The target, a Pelagicoccus RelE/ParE family toxin from a type II toxin-antitoxin system: MERAEERAGSRVVGLIFHRLVQQDLRVVLRYYEKEGGSALADRFFRELDTLVHEIENHPTRFHKVAGNLRRADLERFPYHLLFTEGTKGIRVLVLRHHRRNPNFGIQRK

The starting design, a 91-residue minibinder: MSEIRREAREIIREYRERMEKLQKKYEGKGGSFFKFLKEDLEQLAEYVDEEEEGEGPGDPEKLEEVKEELKDLKREIRRFEKLLEEEEEER

Modelled complex:
């Protein structure tokens, strides 16, 4: 039942990633794999996947930080996603450390 | 030099086949993240296939860097596979 419900027309709004998010993710996964091995990197990946699903399904749960830009924080890691919501869907712009310069990634379209 | 490019193409083809199998087996699960991984793979494939030195990995050092990026992508795909398997087992 779960497989059919996910596809049953509830996906009116699509979610896509800016191409540079791939690099953002690789950097973080490398870091955590080096710091705590595959298990730590896997936990980061799982939390990120969970957060992306929450954004896709409930984007307005996440507060705006500027204009149409919203911020979604990982629970156990000091990283967050910035995303926009528009008429064509949700676009995840950047995966960034909480202490990174707040202008990093916000010019991605 | 062409040997490194050929190796990268073979790895990319292998993971294309893996992504197709995952898509078929788990259709409807992890859709957005699956698209993310697939796009990542295709961008690397495009880079490897570029013939112009200024736009693609024309020299051996750049091709070696592509091999390292493919290793990272392999790990990302494997993490995704584990995620999907764990969801299936937890039913």

The site is mostly helical. The target's Phe17, Leu25, Leu29 and Phe45 form a hydrophobic patch, bordered by polar Gln22, basic Arg26, Arg30 and Arg46, and acidic Glu33, Asp42 and Asp49. The binder meets it with its second and third helices.

All structures and binding outcomes here are computed predictions, not measurements. Each candidate is made from the incumbent, the best design so far, and compared with it. Substitutions carry forward only when a candidate replaces the incumbent.

The first candidate is S32D/E87Q. The binder's Ser32, on helix 2, touches target Leu15 and hydrogen-bonds to Glu56, while its Glu87, on helix 3, lies near the like-charged target Asp49. Predicted affinity is far lower, and no reliable binding arrangement emerges. Repulsion between the new aspartate and target Glu56 may outweigh any relief near Asp49.

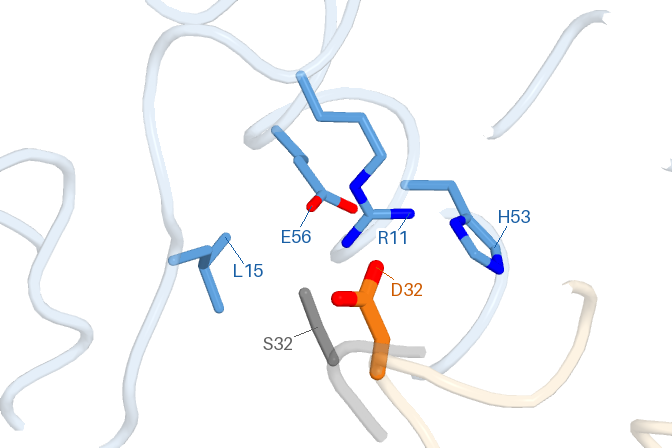
S32D overlaid on the incumbent's pose near target Leu15 and Glu56, with the old side chain gray, the new one orange and target residues blue. The close-ups each come from a single predicted structure, whose polar contacts are dashed; some don't hold up in repeat predictions, and the text doesn't count them.

R75K/R79K exchanges two helix 3 arginines for lysines. Both form salt bridges with target Glu33, and Arg79 also reaches target Asp42 and Phe45. The calculation strongly disfavors the pair and cannot place the binder with confidence. Since charge is conserved, arginine's reach or its flat, hydrogen-bonding guanidinium group probably matters at one or both positions.

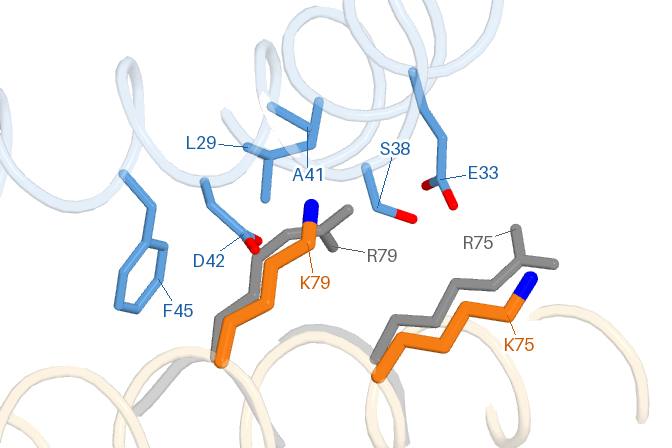
R75K/R79K overlaid on the incumbent's pose, with target Glu33, Asp42 and Phe45.

E27A/D72S alters a loop glutamate with no lasting target contact and Asp72 on helix 3, which lies against target Arg26 and pairs with Arg30. This is a much poorer predicted binder, with uncertain docking. Losing an acid beside two target arginines is the likelier cause.

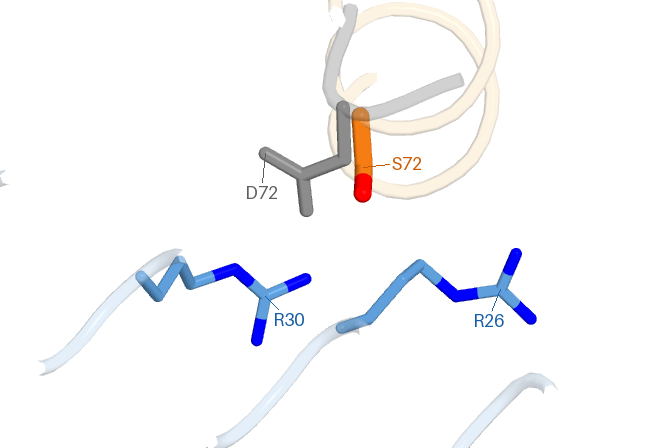
D72S overlaid on the incumbent's pose, with target Arg26 and Arg30.

In E39D/R75Q, the helix 2 glutamate only grazes target Gln22, whereas the arginine pairs with target Glu33. The combination is predicted to be neutral, so the incumbent stays. Gln75 hardly reaches the target, suggesting that this salt bridge is dispensable and that the lysine pair suffers mainly at position 79.

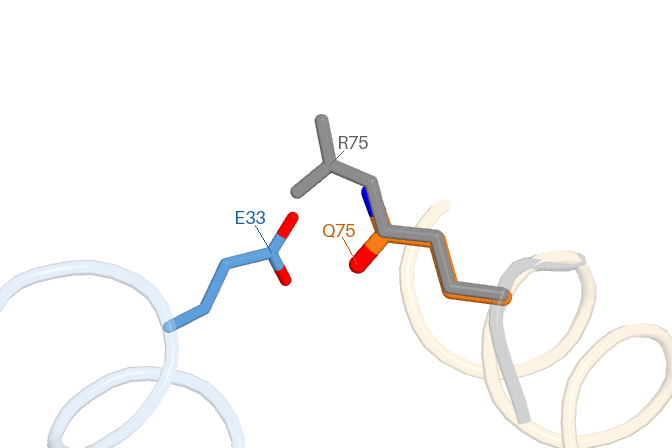
R75Q beside target Glu33.

K35R/R79F changes a helix 2 lysine that brushes target Ile16, together with the arginine linking target Glu33 and Asp42. It is predicted to destabilize the complex severely, and no dependable pose results. Phenylalanine might suit target Phe45, but it cannot pair with either acid.

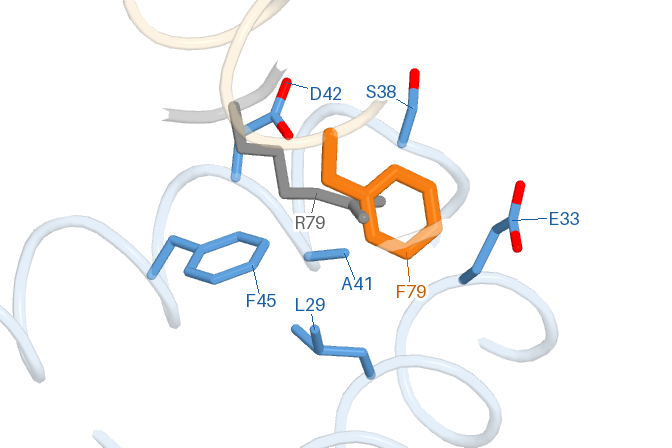
R79F among target Glu33, Asp42 and Phe45.

R79E/L83Y replaces the same bridging arginine and Leu83, one turn along, which rests on target Arg46 and Asp49. Predicted affinity falls steeply, leaving the binding mode unresolved. A glutamate between two target acids should be repelled, and the tyrosine's bulk may add to the cost.

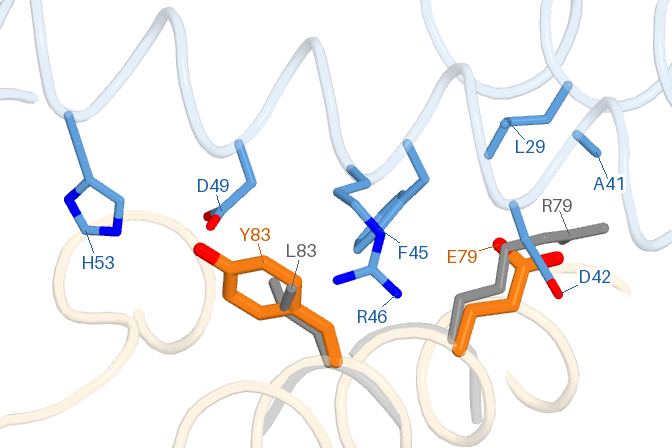
R79E/L83Y overlaid on the incumbent's pose, with target Asp42, Phe45, Arg46 and Asp49.

D40S/R79W combines another substitution of that arginine with one at Asp40 on helix 2, which touches target Gln22 and pairs with Arg26. The candidate is heavily disfavored by the calculation and has no well-defined pose. Every replacement of binder Arg79 has fared similarly, which implicates that position, although none is made alone.

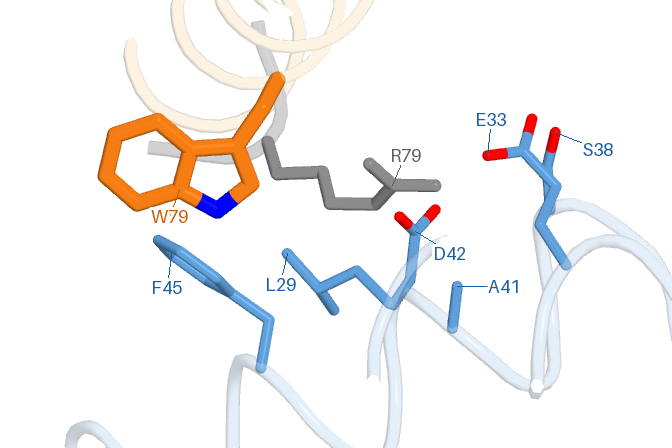
R79W overlaid on the incumbent's pose, with target Glu33, Asp42 and Phe45.

D40S/E76K again removes the partner of target Arg26, and reverses the charge of Glu76, a helix 3 residue lying on target Leu29. The result is a poorer predicted binder. Both new side chains hydrogen-bond to target Gln22, and the lysine meets target Leu25, but binder Asp72 loses its salt bridge to target Arg30. Added positive charge may be unwelcome near the target's arginines.

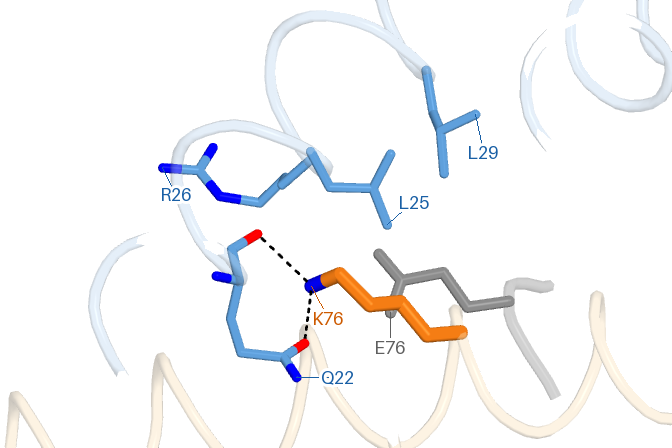
E76K with target Gln22, Leu25, Arg26 and Leu29.

F36Q/E87L changes the helix 2 phenylalanine nestled among target Phe17, Val21, Gln22 and Leu25, plus the glutamate near target Asp49. It is predicted to be highly deleterious, with no trustworthy model of the complex. A flexible, polar glutamine probably cannot replace the ring's hydrophobic packing.

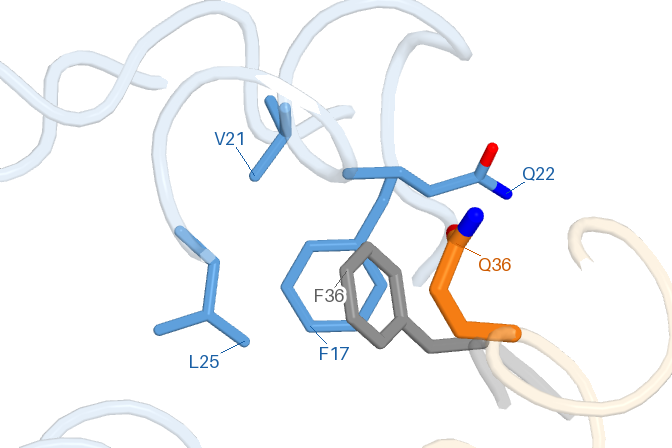
F36Q overlaid on the incumbent's pose, with target Phe17, Val21, Gln22 and Leu25.

E76Q/L83I alters the glutamate on target Leu29 and the leucine on target Arg46 and Asp49. Predicted affinity is far higher, and this candidate becomes the incumbent. Gln76 hydrogen-bonds to target Gln22 and lies against Leu25, Leu29 and Phe45, while binder Ile83 contacts target Phe45 and Arg46. Binder Asp72 gains a salt bridge to target Arg26, although binder Arg75 loses its own and approaches target Arg30. A neutral amide probably suits the hydrophobic patch better than either charge, but isoleucine's packing may share the credit.

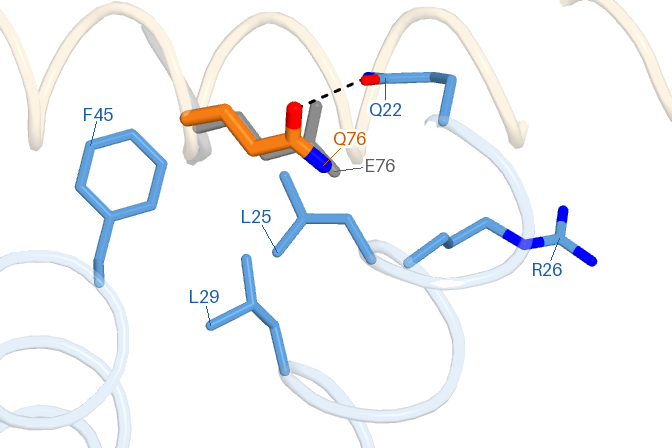
E76Q with target Gln22, Leu25, Leu29 and Phe45.

F36Y/L73Y adds a hydroxyl to the ring touching target Phe17, Val21 and Gln22, and enlarges a helix 3 leucine that skims Gln22. The calculation strongly disfavors it. Tyr36 hydrogen-bonds to target Gln22 but loses Val21, Tyr73 remains marginal, and binder Gln76 leaves target Leu29. The new hydrogen bonds apparently do not repay the lost packing.

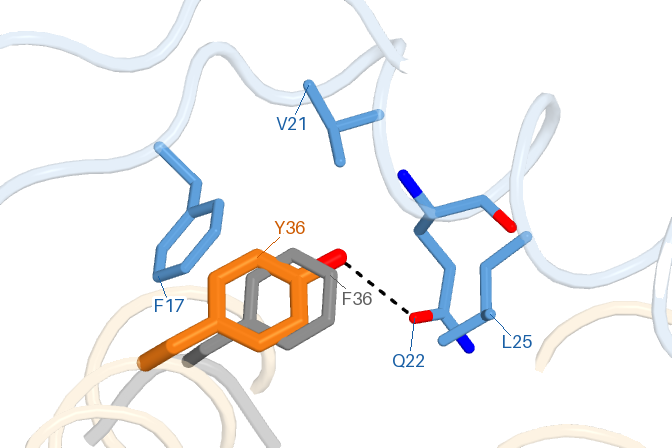
F36Y with target Phe17, Val21 and Gln22.

Q43N/E86D shortens two binder side chains: Gln43 on helix 2, in glancing contact with target Arg19, and Glu86 on helix 3, paired with target Arg46. This is a better predicted binder, and both substitutions are kept. Asp86 retains the salt bridge, Asn43 makes no consistent contact, and binder Arg75 no longer sits close to target Arg30. Reduced repulsion may help, though the contacts do not show which substitution is responsible.

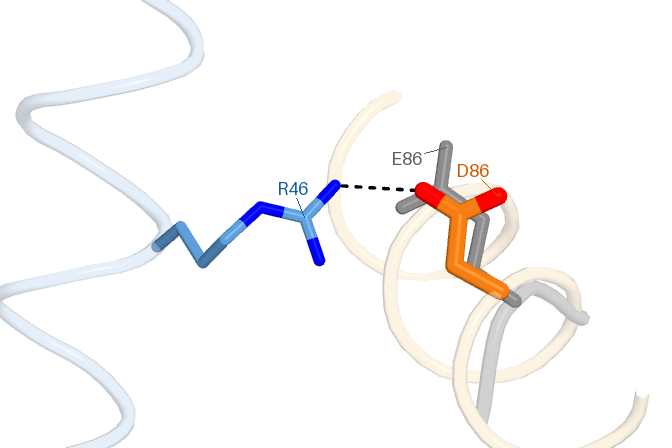
E86D beside target Arg46.

F33L/E69A trims Phe33 on helix 2, which touches target Phe17, Leu25, Phe45, Leu48 and Asp49, and Glu69 on helix 3, which rests on target Arg26. Predicted affinity is lower. The leucine misses target Phe17 and Leu25, the alanine scarcely reaches Arg26, and binder Ser32 loses a hydrogen bond to the backbone of target Leu15. Thinner packing or the missing acid could be the cause.

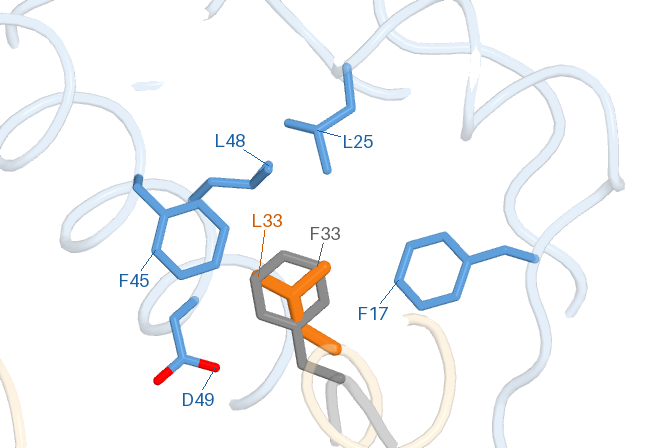
F33L with target Phe17, Leu25, Phe45 and Leu48.

I83T/D86A changes the isoleucine now lying across target Phe45, Arg46 and Asp49, and the aspartate paired with Arg46. The pair is predicted to destabilize the complex greatly. Both new residues make only faint contact, so this end of helix 3 probably suffers from losing its packing and its salt bridge together.

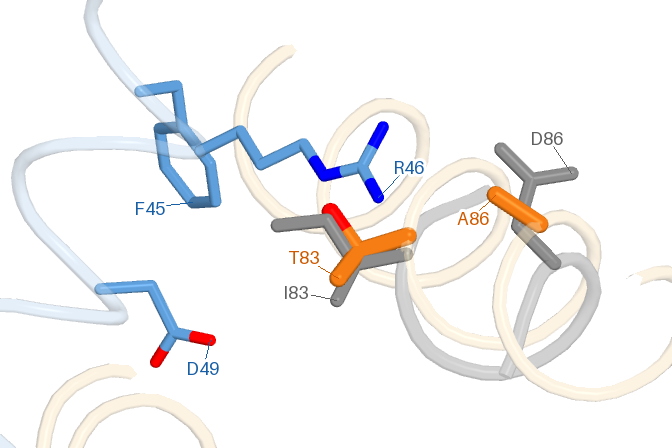
I83T/D86A with target Phe45, Arg46 and Asp49.

D40S/E50R replaces the aspartate facing target Gln22 and Arg26, and a helix 2 glutamate with no persistent target contact. It is predicted to be beneficial and becomes the incumbent. Ser40 trades the salt bridge for a hydrogen bond to target Gln22, and binder Arg79 gains one to the backbone of target Ser38. Arg50 stays out of contact but could act indirectly. The earlier D40S candidates therefore probably suffer from their accompanying substitutions, although the background has also changed.

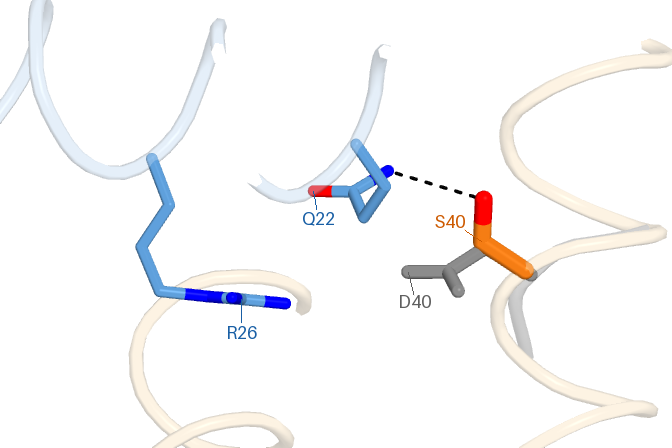
D40S with target Gln22 and Arg26.

S32M/D72H changes the serine hydrogen-bonded to target Leu15 and Glu56, and the aspartate paired with target Arg26 and Arg30. Predicted affinity drops sharply, and the binder's placement becomes uncertain. Methionine lacks the hydroxyl and histidine the negative charge, so either loss could be to blame.

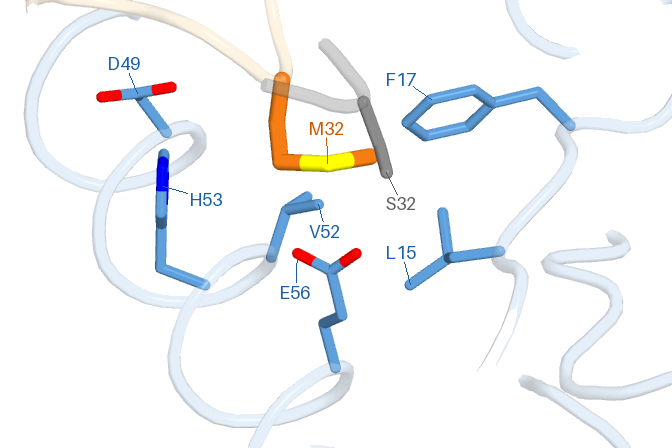
S32M with target Leu15, Val52, His53 and Glu56.

S32P/F33L alters that hydrogen-bonding serine and the neighboring phenylalanine on the hydrophobic patch. Predicted affinity is essentially unchanged, and the incumbent stands. Pro32 fits against target Leu15, Val52, His53 and Glu56, while the leucine keeps only target Phe45 and Asp49. Proline's packing may offset the lost hydrogen bonds and the smaller neighbor.

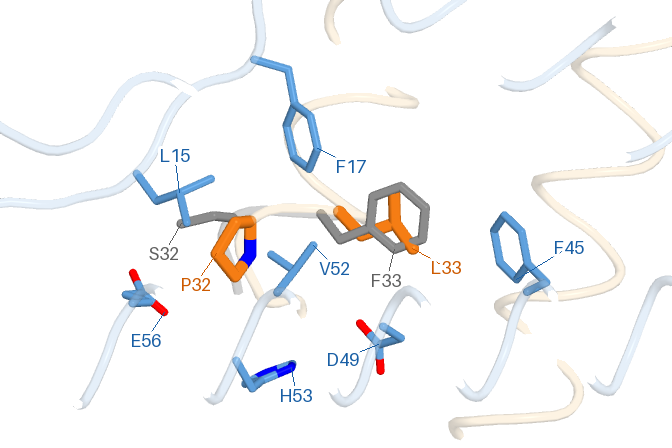
S32P/F33L with target Leu15, Phe45, Val52 and Glu56.

L73S/I83Y replaces the leucine at the fringe of target Gln22 and the isoleucine on target Phe45, Arg46 and Asp49. A far poorer predicted binder results. Ser73 has no stable contact, and Tyr83 hydrogen-bonds to target Asp49 but leaves Phe45. Binder Ser40 and Arg79 also lose hydrogen bonds. The bulky ring may shift the binder, or the serine may weaken its helical bundle.

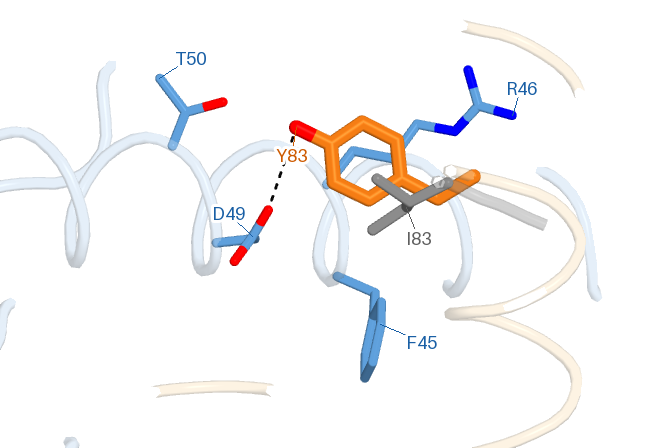
I83Y with target Phe45, Arg46 and Asp49.

The best design overall carries D40S/Q43N/E50R/E76Q/L83I/E86D. It has a confidently modelled interface and is a far better predicted binder than the starting design.

Its sequence: MSEIRREAREIIREYRERMEKLQKKYEGKGGSFFKFLKESLENLAEYVDREEEGEGPGDPEKLEEVKEELKDLKRQIRRFEKILEDEEEER

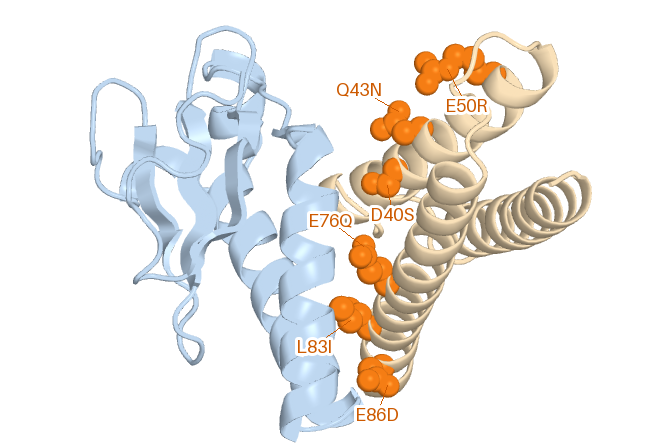
The final complex, with the target pale blue, the binder pale orange and the substituted side chains as orange spheres.

Against this target, the predictions favor a closely packed center with complementary charges around it. Because substitutions come in pairs, the preferences at single positions are inferences. On binder helix 2, Phe33 and Phe36 cover the region around target Phe17. Position 32 suits serine, although proline is tolerated together with Leu33, and serine at 40 offers a hydrogen bond to target Gln22.

On binder helix 3, the predictions favor neutral glutamine at 76 and isoleucine at 83, both reaching target Phe45. They also favor aspartate at 72 for target Arg26 and Arg30, arginine at 79 for target Glu33 and Asp42, and an acid at 86 for target Arg46. Binder Arg75 appears less important. The changes to avoid are replacing Arg79, even with lysine, removing the acid at 72, and introducing polar groups at 36, lysine at 76, threonine or tyrosine at 83, or aspartate or methionine at 32. New hydrogen bonds that come at the expense of hydrophobic packing are not predicted to pay off.